Scientist: The target is the DUF3263 domain-containing protein from Rhodococcus.

Target sequence: MNAPPLTRPASQCLDDHVCLRVRRQLASGRRRTYSDELLDFAITWRHWHGPSAEDIFVTFGLTRRAYYSRLSQVLDGPAASDLCSTMKANLLQYR

Starting binder: SEEKELMRVIIRLLVLHALVRRGRIDPAILEEILREIRRRIPEGRREIRREAEEIVREAFERLRRADEEERPVIVEIYIRKLREVLLGN

Co-folded model of the target and the binder:
Amino acid sequence: MNAPPLTRPASQCLDDHVCLRVRRQLASGRRRTYSDELLDFAITWRHWHGPSAEDIFVTFGLTRRAYYSRLSQVLDGPAASDLCSTMKANLLQYR
Amino acid sequence: SEEKELMRVIIRLLVLHALVRRGRIDPAILEEILREIRRRIPEGRREIRREAEEIVREAFERLRRADEEERPVIVEIYIRKLREVLLGN
């Protein structure tokens, strides 16, 4: 009758990434770290054309280059283990 | 647009305050967001202004009661609600 659902709307996709991370963090008992802050910043800004250099500096005291260097390291590490490669590329597209 | 710039100001303040600096929710940050809403939303759109203010106040009440680990979900929910009111999508 109907084709199976194959994709989610973009807004639901953003919500799912944030919700999944929070659920896993609560289930594990792990406290948020600096790596989680760097990652959540990128996730929040991704639908808003990425953060400006001013947004980055006000939030972290970092240059754009330094922020994205650290974000890239975070994306290769355990805080981002549940993110797919497409999502990781999306987060880095504004570097 | 002015509405998109307002959204960016609100996102900056929420992320910095609730997700990065953490700790107790500071009512001064709420008041700063409310001032930006009133400054940027024109007089002819008072209903949208009041809706946006109410959403932000509710967001801060939810953030005040939440564990710090829950804050990213709350921020995402309320950014989406504000987007719908201010941008219609």

All structures and binding effects here are computed, not measured.

Does R8I+E68F tend to improve or spoil binding?

Colleague: It is predicted to spoil it badly. The binder's R8, in helix 1, lies against target W45, hydrogen-bonds to the W48 and G50 backbone and salt-bridges D55, while E68 in helix 4 only grazes target R32. The variant finds no reliable pose. Isoleucine cannot make those polar bonds, the likelier cause, though the edits come together.

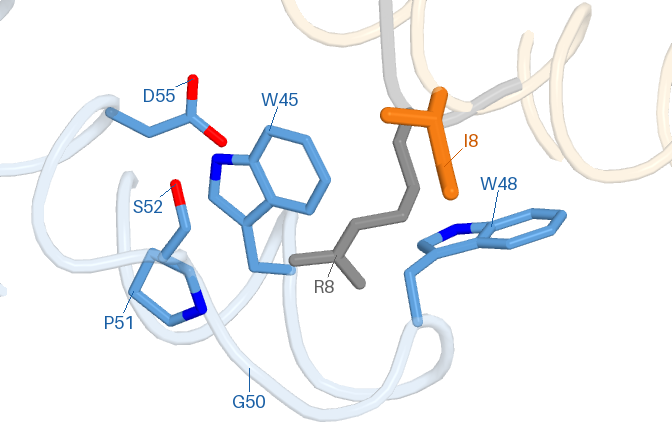
R8I near target W45, W48, G50 and D55, with the old side chain gray, the new orange and target residues blue. In every panel, a dashed line is a polar contact in that particular model; the description keeps to bonds found in a majority of the models.

Scientist: Hypothetically, would E76N+L87E make the binder worse or better?

Colleague: Far worse, by prediction. In helix 4, N76 trades packing on target L14, D15 and V18 for a hydrogen bond to T44. E87 gives up leucine's contact with target W48. Lost packing may outweigh removing a negative charge beside D15.

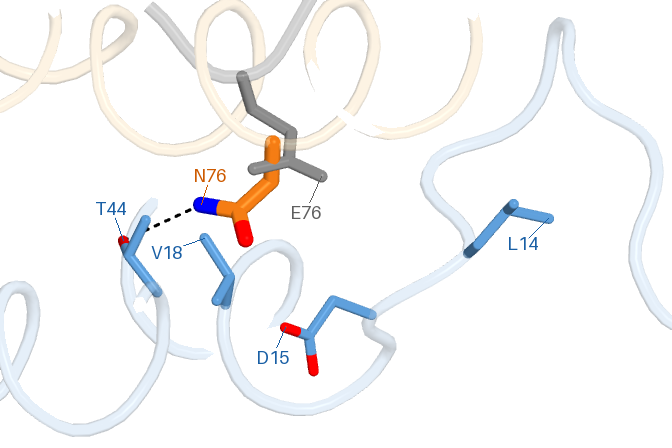
E76N near target L14, D15, V18 and T44.

Scientist: Tell me plainly whether H17A helps or harms.

Colleague: It helps in the model, and becomes the reference. Neither side chain at this helix 1 position steadily touches the target, so contacts don't explain it. Alanine may stabilize the helix.

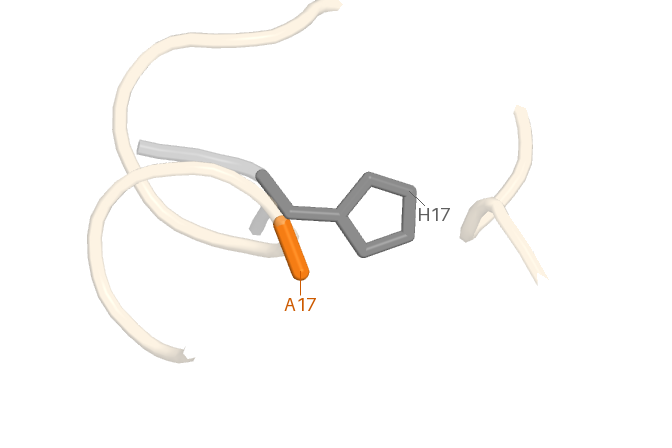
H17A, with no target residue close enough to draw.

Scientist: How does L19I change binding?

Colleague: It leaves predicted binding about as is, so the reference stays. This helix 1 residue keeps its backbone hydrogen bond to target R32. Isoleucine adds contact with D40, but a hydrocarbon probably offers an acid little.

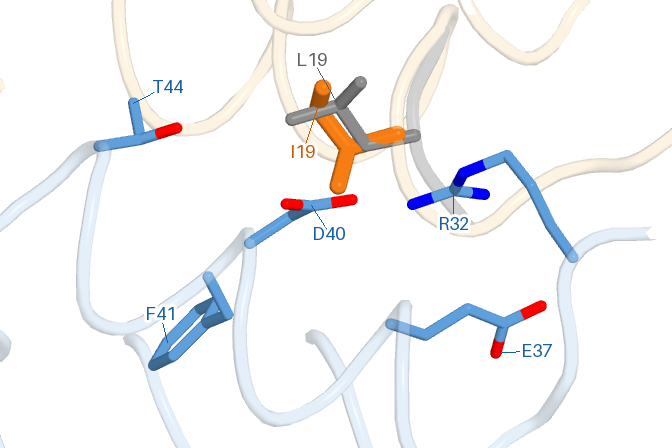
L19I near target R32, E37 and D40.

Scientist: Does V73A+E76D reduce binding?

Colleague: Yes, the predicted drop is large, with no dependable pose. In the reference, helix 4 sets V73 against target V18, C19 and V22, while E76 touches V18 and salt-bridges R46. Both replacements are smaller and may fall short of that surface.

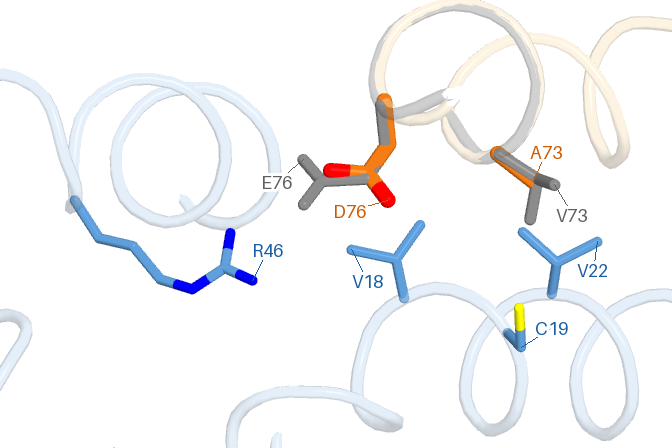
V73A+E76D overlaid on the reference pose, near target V18, C19, V22 and R46.

Scientist: Following D67S+I79V, how does the binder compare with the reference?

Colleague: It is expected to bind far worse. Loop residue 67 still grazes target L26, and residue 79 in helix 4 still meets W48. Valine may cover the ring less fully, but the contacts leave so large a loss unexplained.

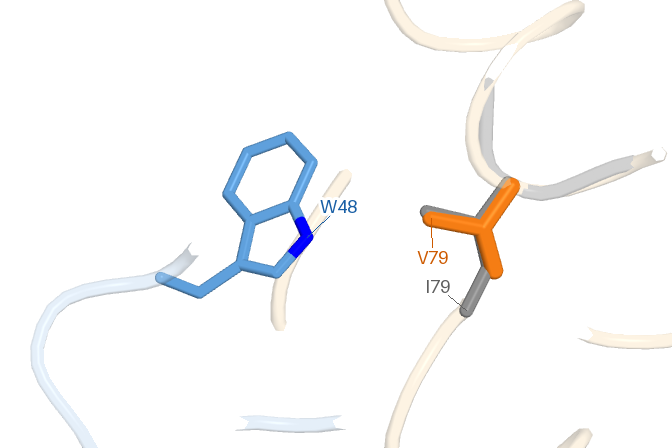
I79V beside target W48, with the old binder overlaid on the new pose.

Scientist: Does V15I+L19R tend to improve binding or spoil it?

Colleague: It improves predicted binding, giving a new reference. In helix 1, residue 15 keeps target F41 and swaps T44 for W45. R19 replaces its backbone bond to target R32 with a salt bridge to E37, a hydrogen bond to the T59 backbone and packing on T59 and F60, taking over contacts from binder V20 and R22. Binder P72 also gains target R32, and E76 gains T44. Arginine's long stem and charged tip seem suited to this mixed patch, though neither edit is isolated.

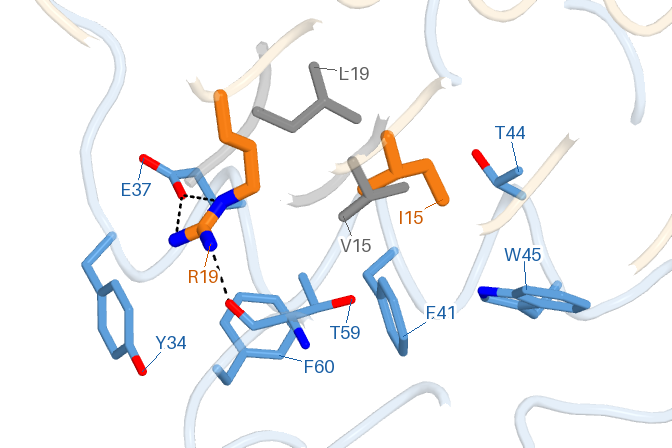
V15I+L19R near target E37, F41, W45, T59 and F60.

Scientist: Would L16W make it worse or better?

Colleague: Much worse, the model suggests. Leucine in helix 1 rests on target V58, whereas tryptophan hardly reaches it and the binder shifts. Some contacts appear elsewhere, but binder R8 loses its bridge to target D55, R12 its packing on E54, and R19 its packing on F60. The ring is probably too bulky.

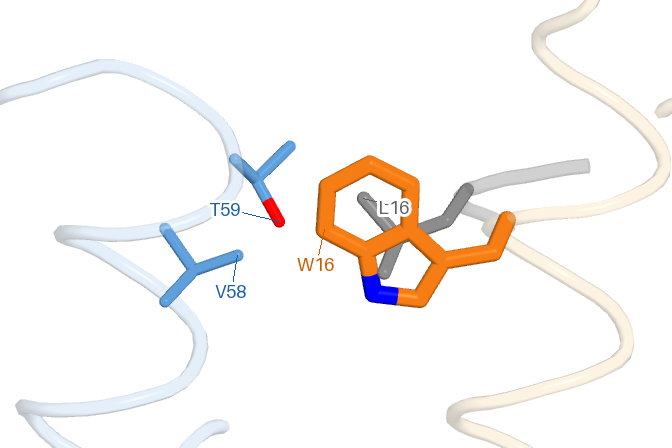
L16W near target V58 and T59.

Scientist: Does I11R+P72K help or harm?

Colleague: It harms predicted binding severely, leaving no credible pose. I11 in helix 1 nestles against target W45 and W48, and P72 in helix 4 against V22 and R32. Both become long and positively charged, plausibly a poor fit for snug sites, particularly beside R32.

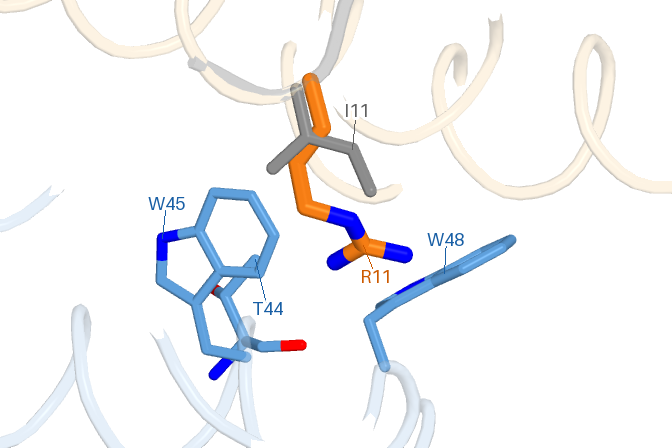
I11R overlaid on the reference pose, near target T44, W45 and W48.

Scientist: Briefly, how does I15V+E70A change binding?

Colleague: It erodes predicted binding. V15 keeps target F41 but loses W45, and A70 in helix 4 drops a faint contact with L26. Binder P72 also leaves target R32, while R80 gains L14. Isoleucine may fill position 15 better, but E70A could contribute.

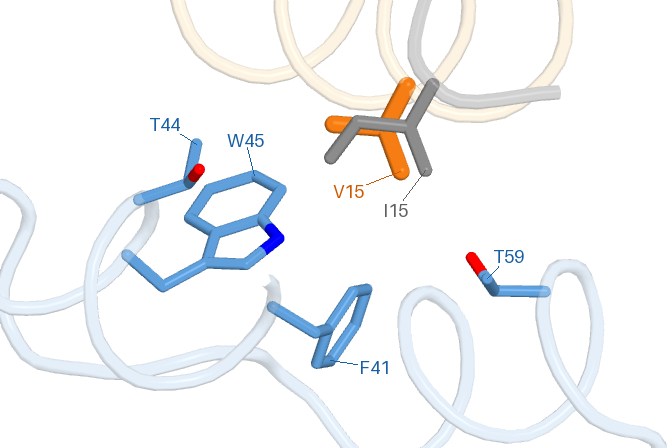
I15V near target F41 and W45.

Scientist: Does E69K+I79Q reduce binding?

Colleague: Yes, sharply, in the prediction. In helix 4, K69 only brushes the target, as glutamate does, but brings positive charge near R30 and R32. Q79 exchanges packing on target W48 for a hydrogen bond. Binder V73 loses target C19, and E76 moves from T44 toward R46 and the like-charged D15. Either repulsion or lost nonpolar cover could be responsible.

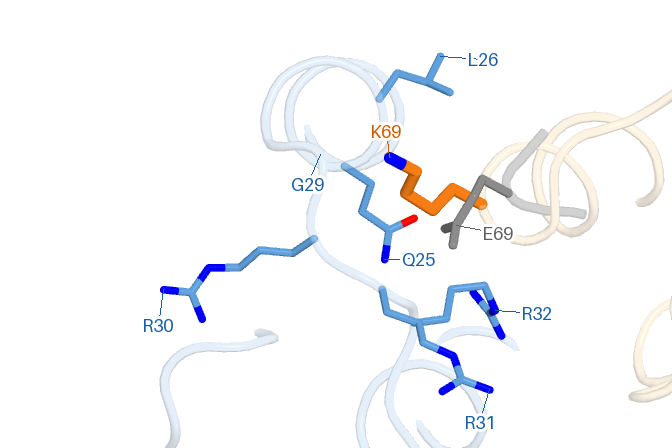
E69K near target Q25, L26, R30 and R32.

Scientist: How does R19I+E76Q compare with the reference?

Colleague: It is predicted to bind worse. Q76 keeps target V18, C19 and the hydrogen bond to T44, but I19 loses all of arginine's contacts. Binder V20 regains target T59 and R22 regains E37, apparently without compensating. That points toward position 19, though residue 76 loses its charge too.

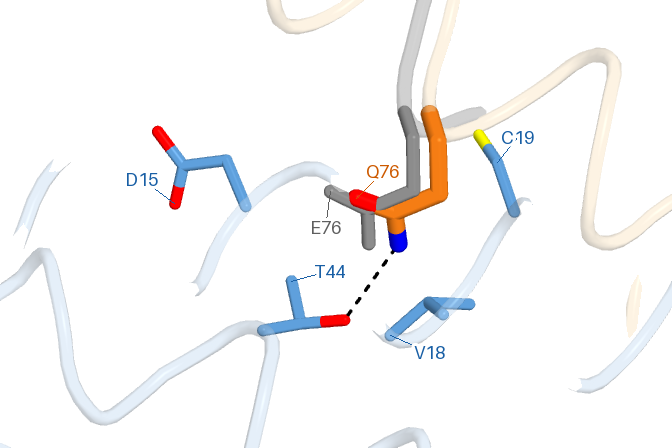
E76Q near target V18, C19 and T44.

Scientist: Does E69G tend to improve or spoil binding?

Colleague: It seems to do neither in the model, and the reference stays. Glutamate only skims target V22, Q25, L26, R31 and R32, and glycine skims V22, so this side chain appears dispensable.

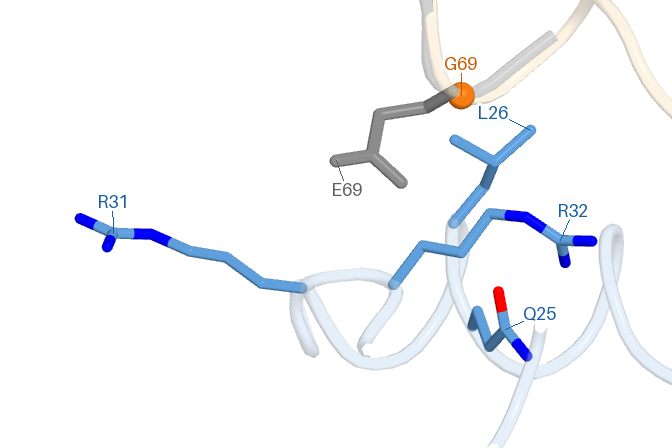
E69G near target Q25, L26, R31 and R32.

Scientist: Would E69G+L87D be worse or better?

Colleague: Worse, as computed. G69 remains peripheral, while D87 loses leucine's packing on target W48, despite a new hydrogen bond from binder K4 to target H49. Since E69G alone changes little, L87D is the likely cause. As with glutamate earlier, an acid here fails to engage the ring.

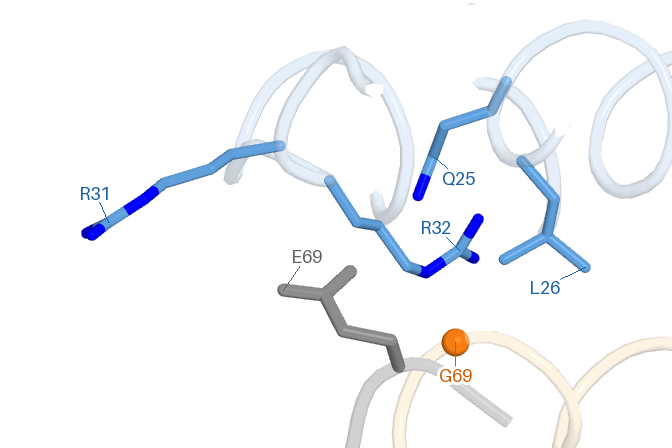
E69G near target L26, R31 and R32.

Scientist: Plainly, does R12Q help or harm?

Colleague: It harms predicted binding. R12 in helix 1 salt-bridges target E54 and D55 and lies against both and V58. Glutamine still touches D55 and hydrogen-bonds to its backbone and to T59, but neutral bonds apparently cannot replace charge pairing here.

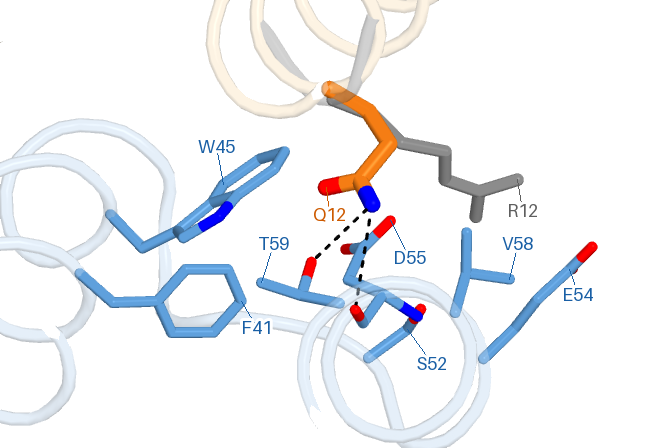
R12Q near target E54, D55, V58 and T59.

Scientist: How does K4F+R62A change binding?

Colleague: It boosts predicted binding and is kept. K4, early in helix 1, has no steady partner, whereas phenylalanine settles against target W48 and H49, although binder I15 loses W45. Residue 62 in helix 3 stays out of contact. The added aromatic packing is a plausible reason, but R62A may act indirectly.

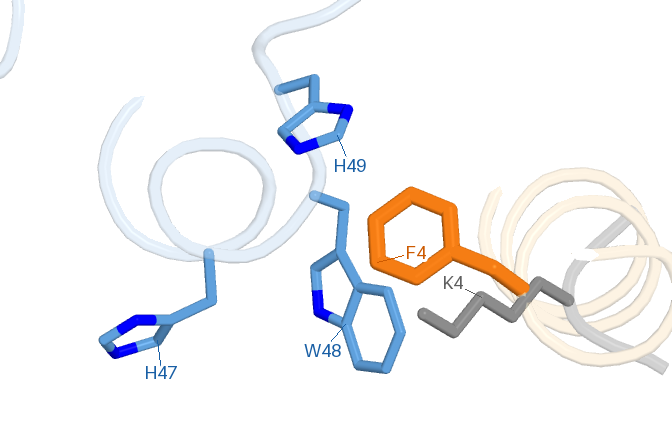
K4F near target H47, W48 and H49.

Scientist: Which design comes out best overall?

Colleague: This one, K4F+V15I+H17A+L19R+R62A, with a confidently modelled interface and far better predicted binding than the start.

Final binder: SEEFELMRVIIRLLILAARVRRGRIDPAILEEILREIRRRIPEGRREIRREAEEIVREAFEALRRADEEERPVIVEIYIRKLREVLLGN

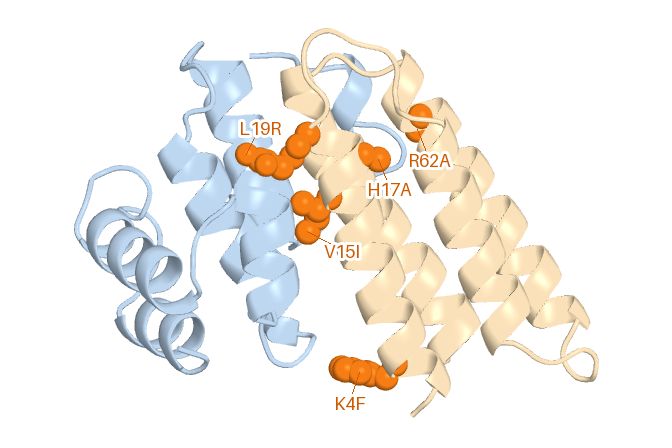
The final complex, with the target pale blue, the binder pale orange and changed side chains as orange spheres.

Scientist: What does this target want from a binder?

Colleague: The predictions favor helices 1 and 4 enclosing target W48 with binder F4, M7, I11, I79 and L87, plus R83's stem. They favor arginines facing the target's acids: R8 at D55, R12 at E54 and D55, and R19 at E37, with R80 also pairing with D15.

Moderately sized nonpolar side chains suit the rest: binder I15 on target F41, L16 on V58, and P72 and V73 around V22. Binder E76 reaches target V18, C19 and T44, while position 69 tolerates glycine.

The predictions argue against removing the helix 1 arginines, putting tryptophan at 16, placing polar or charged groups at 11, 79 or 87, and shortening 73 or 76. Much of that rests on paired edits, so the evidence is firmest for positions 12 and 16.